# Side-chain substitutions in a minibinder against a host attachment protein

The target was the host attachment protein from Alphaproteobacteria bacterium.

Target sequence: MKKKITWIVVADGAHASIFQNDGPGKGITPTRYTQLTGDTRRSSEIASDGPGKTHSRGGHVQSAMEPSSDPHEQAAQDFIAHIADLLSNAHKAQEFERLILVAPPQALGDLRAALPADVSDLVSGELHKDLTHATIPDITEHLGDVLAV

Starting binder sequence: SEKVRELEKLVEDFIIGNQVYINQAIELTEKIKEKGGKDKKLIKKLALNLQMFKAFVEKILKKIIDQIKKIMQ

The two are predicted to dock like this:
Amino acid sequence: MKKKITWIVVADGAHASIFQNDGPGKGITPTRYTQLTGDTRRSSEIASDGPGKTHSRGGHVQSAMEPSSDPHEQAAQDFIAHIADLLSNAHKAQEFERLILVAPPQALGDLRAALPADVSDLVSGELHKDLTHATIPDITEHLGDVLAV
Amino acid sequence: SEKVRELEKLVEDFIIGNQVYINQAIELTEKIKEKGGKDKKLIKKLALNLQMFKAFVEKILKKIIDQIKKIMQ
């Protein structure tokens, strides 16, 4: 049976894990890219805290100057762009041949927008769910409609 | 070299993957204890997690050993 390496990207705006499927019926396994997190520390330090002005770093004054460019939204977009760069580099290194994207609609749309065309063309399925906190058995169960796990 | 870089990736996969399976087994065990062992769905999920963990370890160790053989050629 011809093996086709599929990467499954499970993400939201703050967390991501990448799993690998080695062919039909092979399930999924974690890769070295699991439990990736966005840099919420940098978001807090670069701009005034967004809605949660008292991140773990302690509070700072939040004022009516919270602009429409929410630092948390910017941090989520930056994190998604990092994931897209990671996928582009891994594709150039021939680590996967197919992608499945699992993310809530906003993060999935941001990821689609950030992926280069050659990587985006490898997306064969999408699940519009936030499974970043799900167990591997749960993720495997949800993939049944988009991948022969 | 390229062969060594590939070994490094495999070892990272092994270390990180072990952490994922172990952490999920701990989390499931805690949930089973919270339910007094009466939620059989959680017990089945723990069993499946452990079975997948066993399969992962077997597969990744074989890949690592094979890569070491390539390096030693």
């Amino acid at each position: 049976m011809k093996k086709k390496i599929t990467w499954i990207v499970v993400a939201d705006g703050a967390h991501a894990s990448i799993f690998q499927n080695d062919g039909p019926g092979k399930g999924i396994t974690p890769t070295r890219y699991t439990q990736l997190t966005g840099d919420t520390r940098r978001s807090s330090e670069i701009a005034s805290d967004g809605p949660g002005k008292t991140h773990s770093r302690g509070g700072h004054v939040q004022s009516a100057m919270e602009p429409s460019s929410d630092p948390h939204e910017q941090a989520a977009q930056d994190f998604i762009a990092h994931i897209a760069d990671l996928l582009s580099n891994a594709h150039k290194a021939q680590e996967f041949e197919r992608l499945i994207l699992v993310a809530p609609p906003q993060a999935l749309g941001d990821l689609r927008a950030a992926l280069p065309a050659d990587v985006s063309d490898l997306v064969s399925g999408e699940l519009h769910k936030d499974l970043t906190h799900a167990t591997i058995p749960d993720i495997t169960e949800h993939l049944g409609d988009v991948l022969a796990v | 070299s390229e062969k060594v870089r590939e070994l490094e990736k495999l070892v990272e996969d092994f270390i990180i993957g072990n952490q994922v399976y172990i952490n999920q087994a701990i989390e499931l065990t805690e949930k089973i204890k919270e339910k007094g062992g009466k939620d059989k769905k959680l017990i089945k999920k723990l069993a499946l997690n452990l079975q997948m963990f066993k399969a992962f370890v077997e597969k990744i160790l074989k890949k690592i050993i094979d890569q070491i053989k390539k390096i030693m050629q």

All structures and binding outcomes here were computed, and none was tested by experiment.

## Trial 1: Asp12, Leu21 and Glu59

The binder received aspartate in place of Glu12, leucine in place of Tyr21 and glutamate in place of Lys59. In its first helix, Glu12 had formed a salt bridge with target Arg32, and Tyr21 had rested against target Pro30 and Ile136. In its second, Lys59 had paired with target Asp22.

Scoring these substitutions suggested poorer binding than for the starting design, which remained the incumbent, or best design so far. The variant could not be placed reliably on the target. Glutamate may have repelled Asp22, and leucine may have covered less nonpolar surface, but the effects could not be separated.

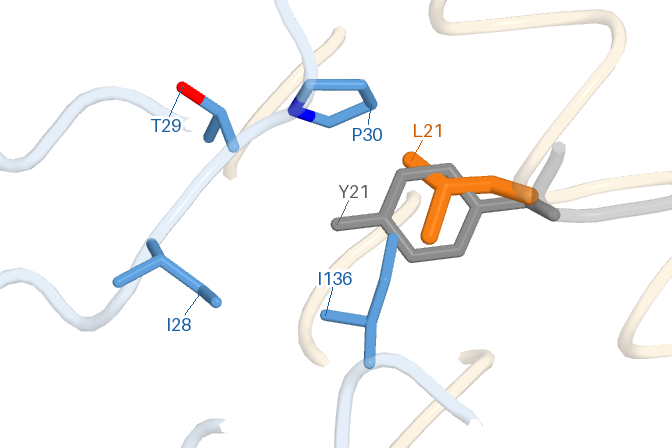
Leucine in place of binder Tyr21, near target Pro30 and Ile136, with the old side chain gray, the new one orange and target residues blue. In every panel, a dashed line is a polar contact in that particular model; the discussion ignores those that don't recur across predictions.

## Trial 2: Asn45, Thr48 and Ile52

The second helix was given asparagine in place of Lys45, threonine in place of Leu48 and isoleucine in place of Met52. All three original residues had touched target Pro137. Lys45 had also formed a salt bridge with target Asp138, and Met52 had reached target Thr140.

With these substitutions, the binder was expected to bind far worse, and the incumbent stayed. No dependable complex emerged. Losing a charge pair while shortening three side chains around one proline probably left that patch poorly covered.

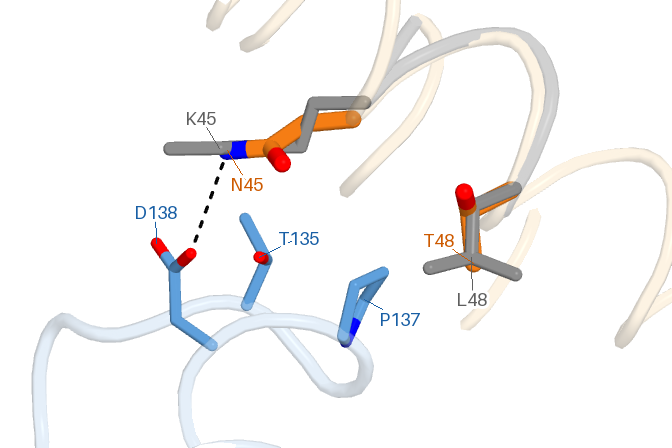
Asparagine and threonine in place of binder Lys45 and Leu48, near target Pro137 and Asp138.

## Trial 3: Phe24 and Tyr56

This trial put phenylalanine in place of binder Gln24 and tyrosine in place of Phe56. Gln24, in the first helix, had touched target Thr135 and hydrogen-bonded to the backbone of Ile136. Phe56, in the second, had lain against target Thr29 and Pro30.

The change hurt predicted binding and was dropped. Phe24 touched target Ala134, Thr135 and Ile136, while Tyr56 kept the old ring's partners. Packing also shifted along the first helix around target Pro30, Thr31 and Arg32. A phenyl ring cannot replace an amide's hydrogen bond, which made position 24 the likelier cause.

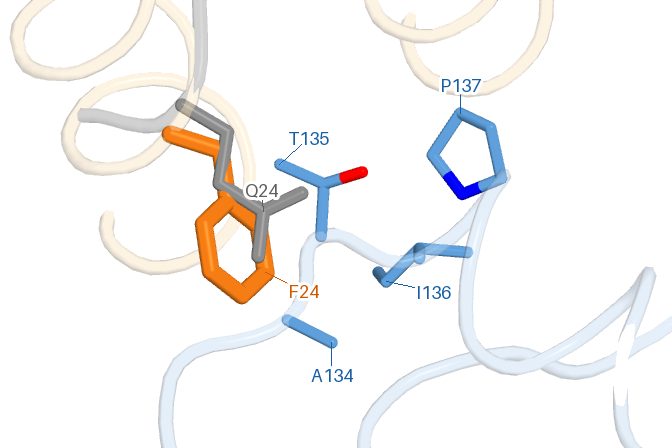
Phenylalanine in place of binder Gln24, beside target Ala134, Thr135 and Ile136.

## Trial 4: Glu13, Asp17 and Tyr48

The binder received glutamate in place of Asp13, aspartate in place of Gly17 and tyrosine in place of Leu48. Asp13 had touched target Thr31 and held Arg32 through a salt bridge and a backbone hydrogen bond. Gly17, a helical turn away, had only grazed target Pro30, and Leu48 had leaned on target Pro137.

Computationally, this variant bound much less favorably than the incumbent and was rejected. Its position on the target was uncertain. Every substitution added bulk, so crowding was plausible, as was the cost of burying a charge at position 17.

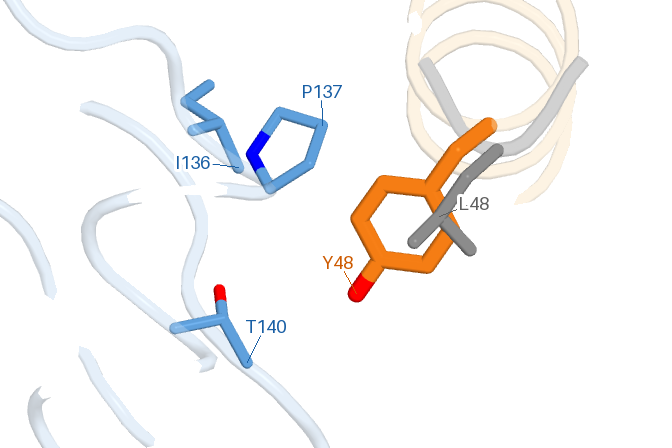
Tyrosine in place of binder Leu48, near target Ile136, Pro137 and Thr140.

## Trial 5: Ile12 and Ser13

Here the binder carried isoleucine in place of Glu12 and serine in place of Asp13. Both acids had formed salt bridges with target Arg32.

All told, the variant was predicted to bind about as well as the incumbent, which was retained. Ile12 still lay against Arg32, whereas Ser13 merely brushed it and target Thr31. Both salt bridges had gone without evident cost. They may have contributed little, as is common for solvent-exposed charge pairs, or isoleucine's packing may have compensated.

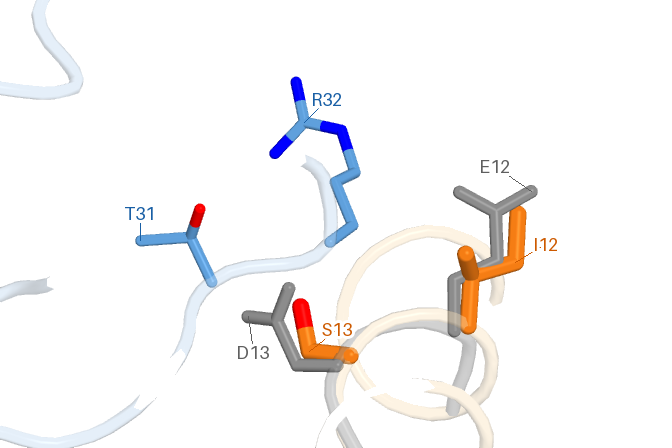
Isoleucine and serine in place of binder Glu12 and Asp13, near target Thr31 and Arg32.

## Trial 6: Tyr56 and Glu66

The second helix received tyrosine in place of Phe56 and glutamate in place of Asp66. Phe56 had covered target Thr29 and Pro30, while Asp66 had made no lasting target contact.

Scoring the pair suggested better binding, and the variant became the incumbent. Tyr56 kept the same partners, and Glu66 stayed clear of the target. Binder Val20 gained contact with target Pro30, while Glu12 lost its packing on Arg32 and Asp13 lost its Thr31 contact and backbone hydrogen bond. Tyrosine may have suited the partly polar patch, or glutamate may have steadied the helix. Either way, the result pointed further toward Phe24 as the liability in trial 3.

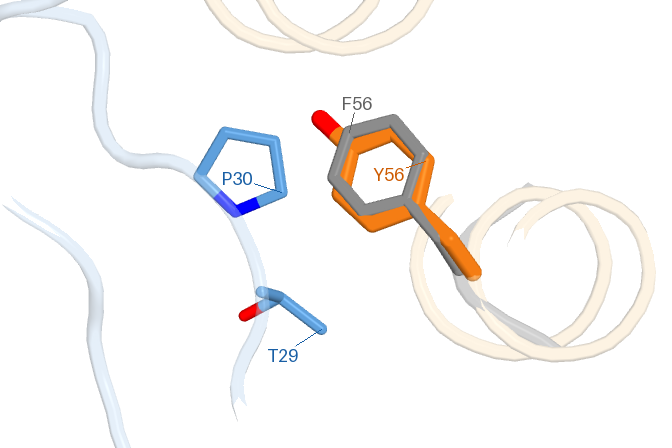
Tyrosine in place of binder Phe56, against target Thr29 and Pro30.

## Trial 7: Lys23

The sole substitution was lysine in place of Asn23, a first-helix residue that had made only glancing contact with target Gln35.

Given lysine here, the binder was predicted to bind worse, so Asn23 stayed. Lys23 did settle against Gln35, and the contacts did not explain the decline. Restraining a flexible, charged side chain without an acidic partner may have cost more than it returned.

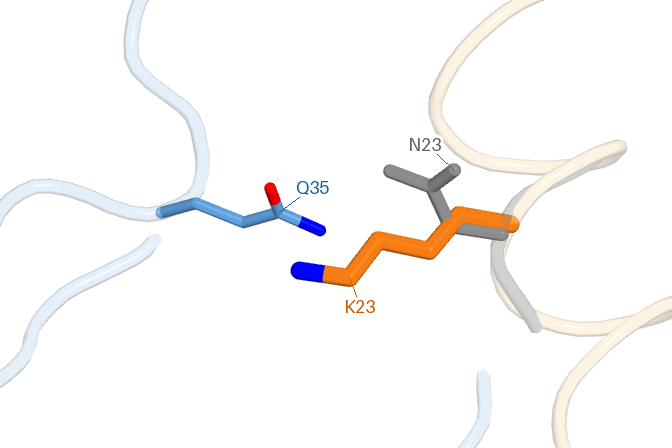
Lysine in place of binder Asn23, beside target Gln35.

## Trial 8: Ser18, Ala35 and Leu67

The binder received serine in place of Asn18 and alanine in place of Lys35 in its first helix, and leucine in place of Gln67 in its second. None of the original residues had been in sustained contact with the target.

The change helped predicted binding, and all three substitutions entered the incumbent. The new residues also stayed off the target, so contacts offered no explanation. An effect on the binder's own fold was possible, since alanine and leucine both favor helices.

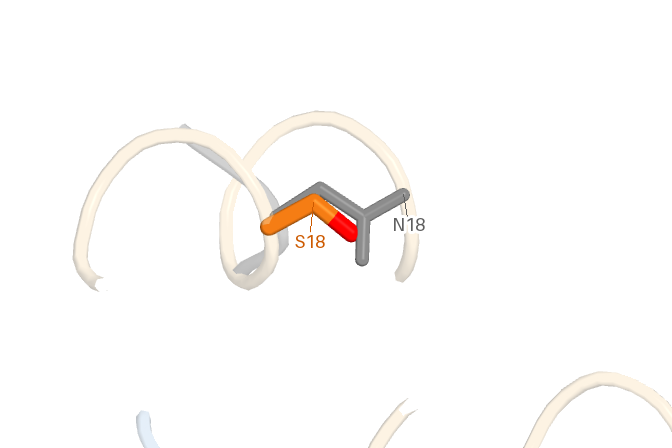
Serine in place of binder Asn18, with no target residue close enough to be drawn.

## Trial 9: Arg9, Thr20 and His23

The first helix was given arginine in place of Lys9, threonine in place of Val20 and histidine in place of Asn23. Lys9 had sat near the like charge of target Arg32. Val20 had nestled among target Pro30, Thr34 and Ile136, and Asn23 had skimmed target Gln35.

Computationally, this binder compared very unfavorably with the incumbent and was discarded. Arg9 made no persistent contact, and His23 lay against Gln35. Thr20 kept Pro30 and hydrogen-bonded to Thr34, but lost Ile136. Trading a methyl for a hydroxyl at this largely nonpolar site was a plausible cause, although enlarging position 23 had already looked costly.

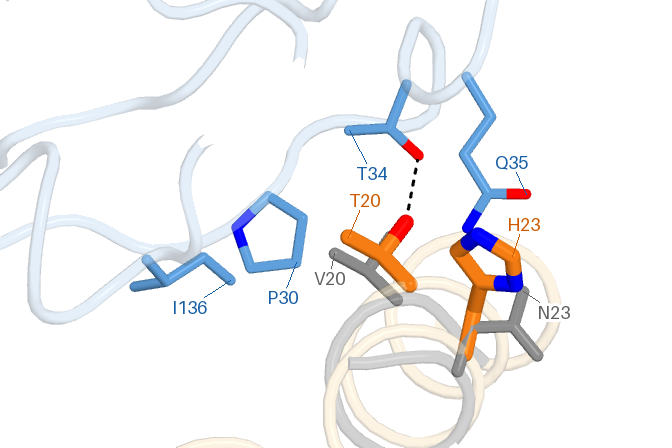
Threonine and histidine in place of binder Val20 and Asn23, near target Pro30, Thr34, Gln35 and Ile136.

## Trial 10: Ser45 and Glu56

This trial put serine in place of binder Lys45 and glutamate in place of Tyr56. Lys45 had touched target Pro137 and paired with Asp138, while Tyr56 had covered target Thr29 and Pro30.

Taken together, the substitutions gave far weaker predicted binding, and the incumbent stood. The modelling found no convincing bound arrangement. Serine could not reproduce the salt bridge, and glutamate offered the proline a charge instead of a ring, so the second helix had probably been loosened at two points.

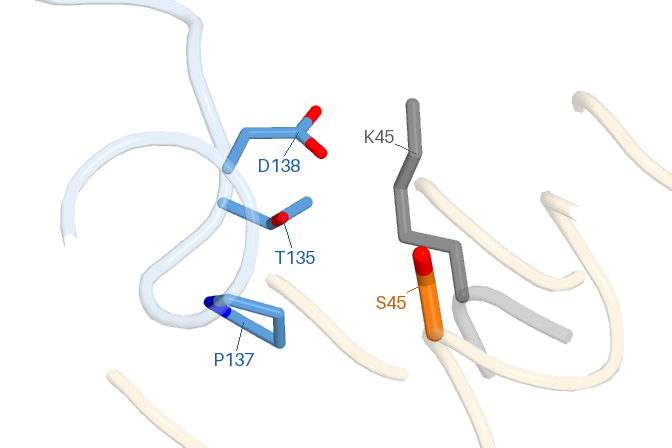
Serine in place of binder Lys45, near target Pro137 and Asp138.

## Trial 11: Leu49

The binder received leucine in place of Asn49, which had lain against target Pro137 from the second helix.

Scoring this substitution suggested better binding, and it was carried forward. Leu49 touched the same proline, so the gain seemed to lie in the quality of the contact. A moderately sized hydrocarbon side chain probably matched the nonpolar ring better than an amide, which must shed water to pack there.

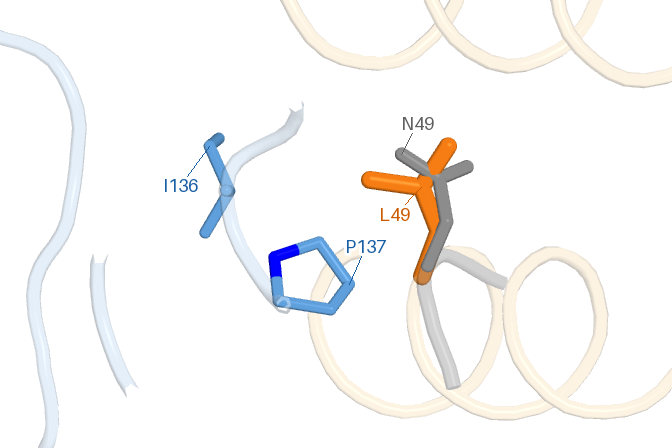
Leucine in place of binder Asn49, near target Ile136 and Pro137.

## Trial 12: Trp21

The substitution was tryptophan in place of binder Tyr21, whose ring had spanned target Pro30 and Ile136.

With tryptophan, the binder was expected to bind worse, and tyrosine was kept. Trp21 touched the same two residues, leaving no lost contact to blame. Since the smaller leucine had also appeared in an unfavorable variant, the site may have suited tyrosine's particular size and shape.

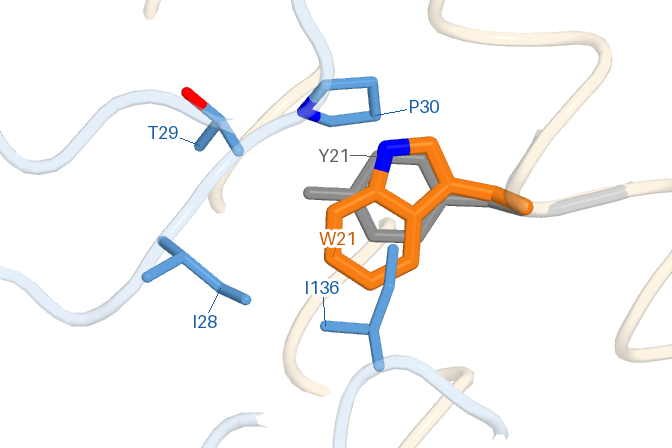
Tryptophan in place of binder Tyr21, beside target Pro30 and Ile136.

## Trial 13: Ile9, Tyr24 and Glu45

The binder was given isoleucine in place of Lys9, tyrosine in place of Gln24 and glutamate in place of Lys45. Lys9 had been close to target Arg32, Gln24 had hydrogen-bonded to the backbone of target Ile136, and Lys45 had paired with target Asp138.

The change severely hurt predicted binding and was not adopted. No trustworthy placement was obtained. Glu45 would have faced another acid, and Tyr24 again replaced the amide with a ring. Either could have outweighed any relief of repulsion at position 9.

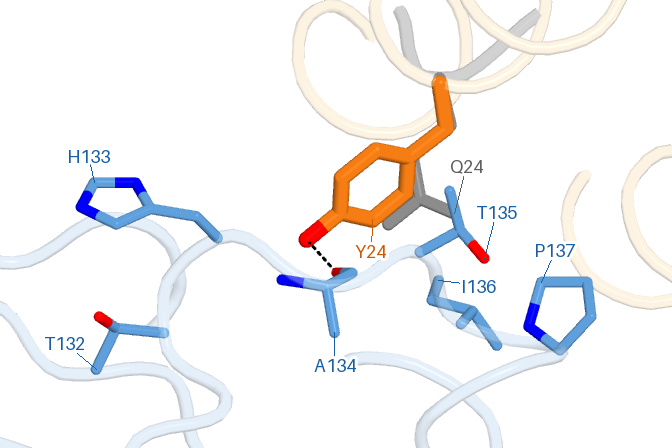
Tyrosine in place of binder Gln24, near target Ala134, Thr135 and Ile136.

## Trial 14: Asn17

This trial put asparagine in place of binder Gly17, which had lain just within reach of target Pro30.

Computationally, the variant bound less favorably than the incumbent, so glycine remained. Asn17 pressed against Pro30 and hydrogen-bonded to the backbone of target Thr31, but binder Ile16 lost target Arg32 and Val20 lost Pro30. Glycine had probably allowed the helix to approach closely, with the added side chain acting as a wedge. Aspartate may have done likewise in trial 4.

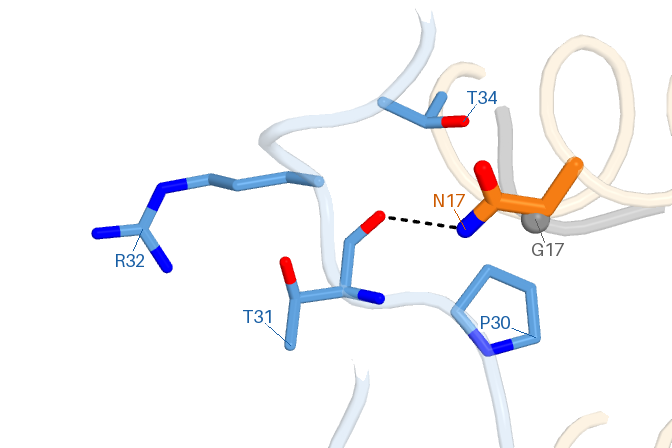
Asparagine in place of binder Gly17, near target Pro30, Thr31 and Arg32.

## Trial 15: Val28 and His56

The binder received valine in place of Leu28 and histidine in place of Tyr56. Leu28, in the first helix, had rested on target Thr135, and Tyr56 on target Thr29 and Pro30.

Overall, this variant was predicted to bind more weakly and was set aside. Val28 scarcely reached Thr135, and His56 kept Thr29 but lost Pro30. Both smaller side chains apparently fell short of their partners, though their shares of the decline were unknown.

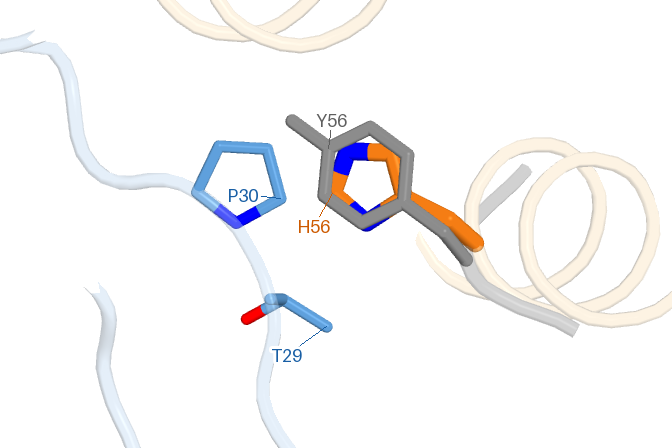
Histidine in place of binder Tyr56, near target Thr29 and Pro30.

## Trial 16: Phe49

The substitution was phenylalanine in place of binder Leu49, which had lain against target Pro137.

Scoring it suggested much poorer binding, and leucine was retained. Phe49 reached both Ile136 and Pro137 of the target, but binder Leu48 lost Pro137 and Met52 lost target Thr140. The ring probably displaced its neighbors. With asparagine, leucine and phenylalanine each compared directly, the position appeared to reward nonpolar character only within a size limit.

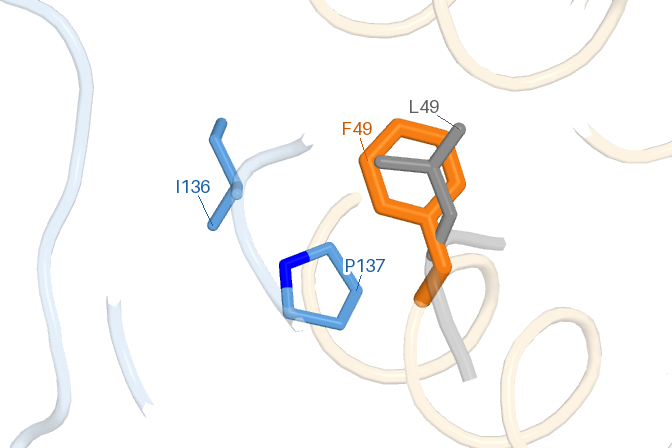
Phenylalanine in place of binder Leu49, against target Ile136 and Pro137.

## The resulting design

The best design was the incumbent from trial 11, carrying Ser18, Ala35, Leu49, Tyr56, Glu66 and Leu67. Its interface was modelled with confidence, and it was predicted to bind far better than the starting design.

Final binder sequence: SEKVRELEKLVEDFIIGSQVYINQAIELTEKIKEAGGKDKKLIKKLALLLQMFKAYVEKILKKIIELIKKIMQ

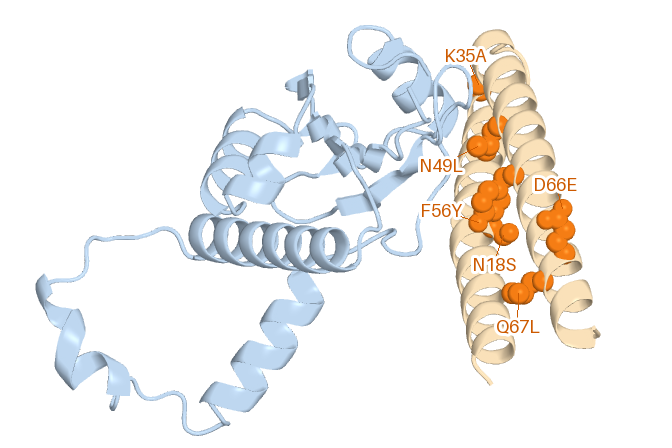
The final complex, with the target pale blue, the binder pale orange and side chains that differ from the start shown as orange spheres.

## What the target wanted from a binder

The predictions favored closely fitted, mostly nonpolar coverage of two target patches, one around Pro30 and the other around Ile136 and Pro137. Binder Val20 and Tyr21 spanned both, Gly17 left room for a close approach, and tyrosine or phenylalanine at position 56 covered Pro30. Binder Leu48, Leu49 and Met52 gathered around Pro137, while Leu28 reached target Thr135. Single substitutions gave the firmest support to Gly17, Tyr21, Asn23 and Leu49.

Among polar contacts, the predictions favored keeping binder Gln24 at the target's Ile136 backbone, Lys45 opposite Asp138 and, more tentatively, Lys59 opposite Asp22, although none was tested alone. The salt bridges to target Arg32 appeared replaceable.

The predictions disfavored extra bulk at binder positions 17, 21, 23 and 49. On evidence from combined substitutions, they also argued against rings at 24, a hydroxyl at 20, shorter side chains at 28 and 56, and acids facing the target's aspartates. Added contacts were a poor guide to predicted binding, especially when they displaced those of neighboring residues.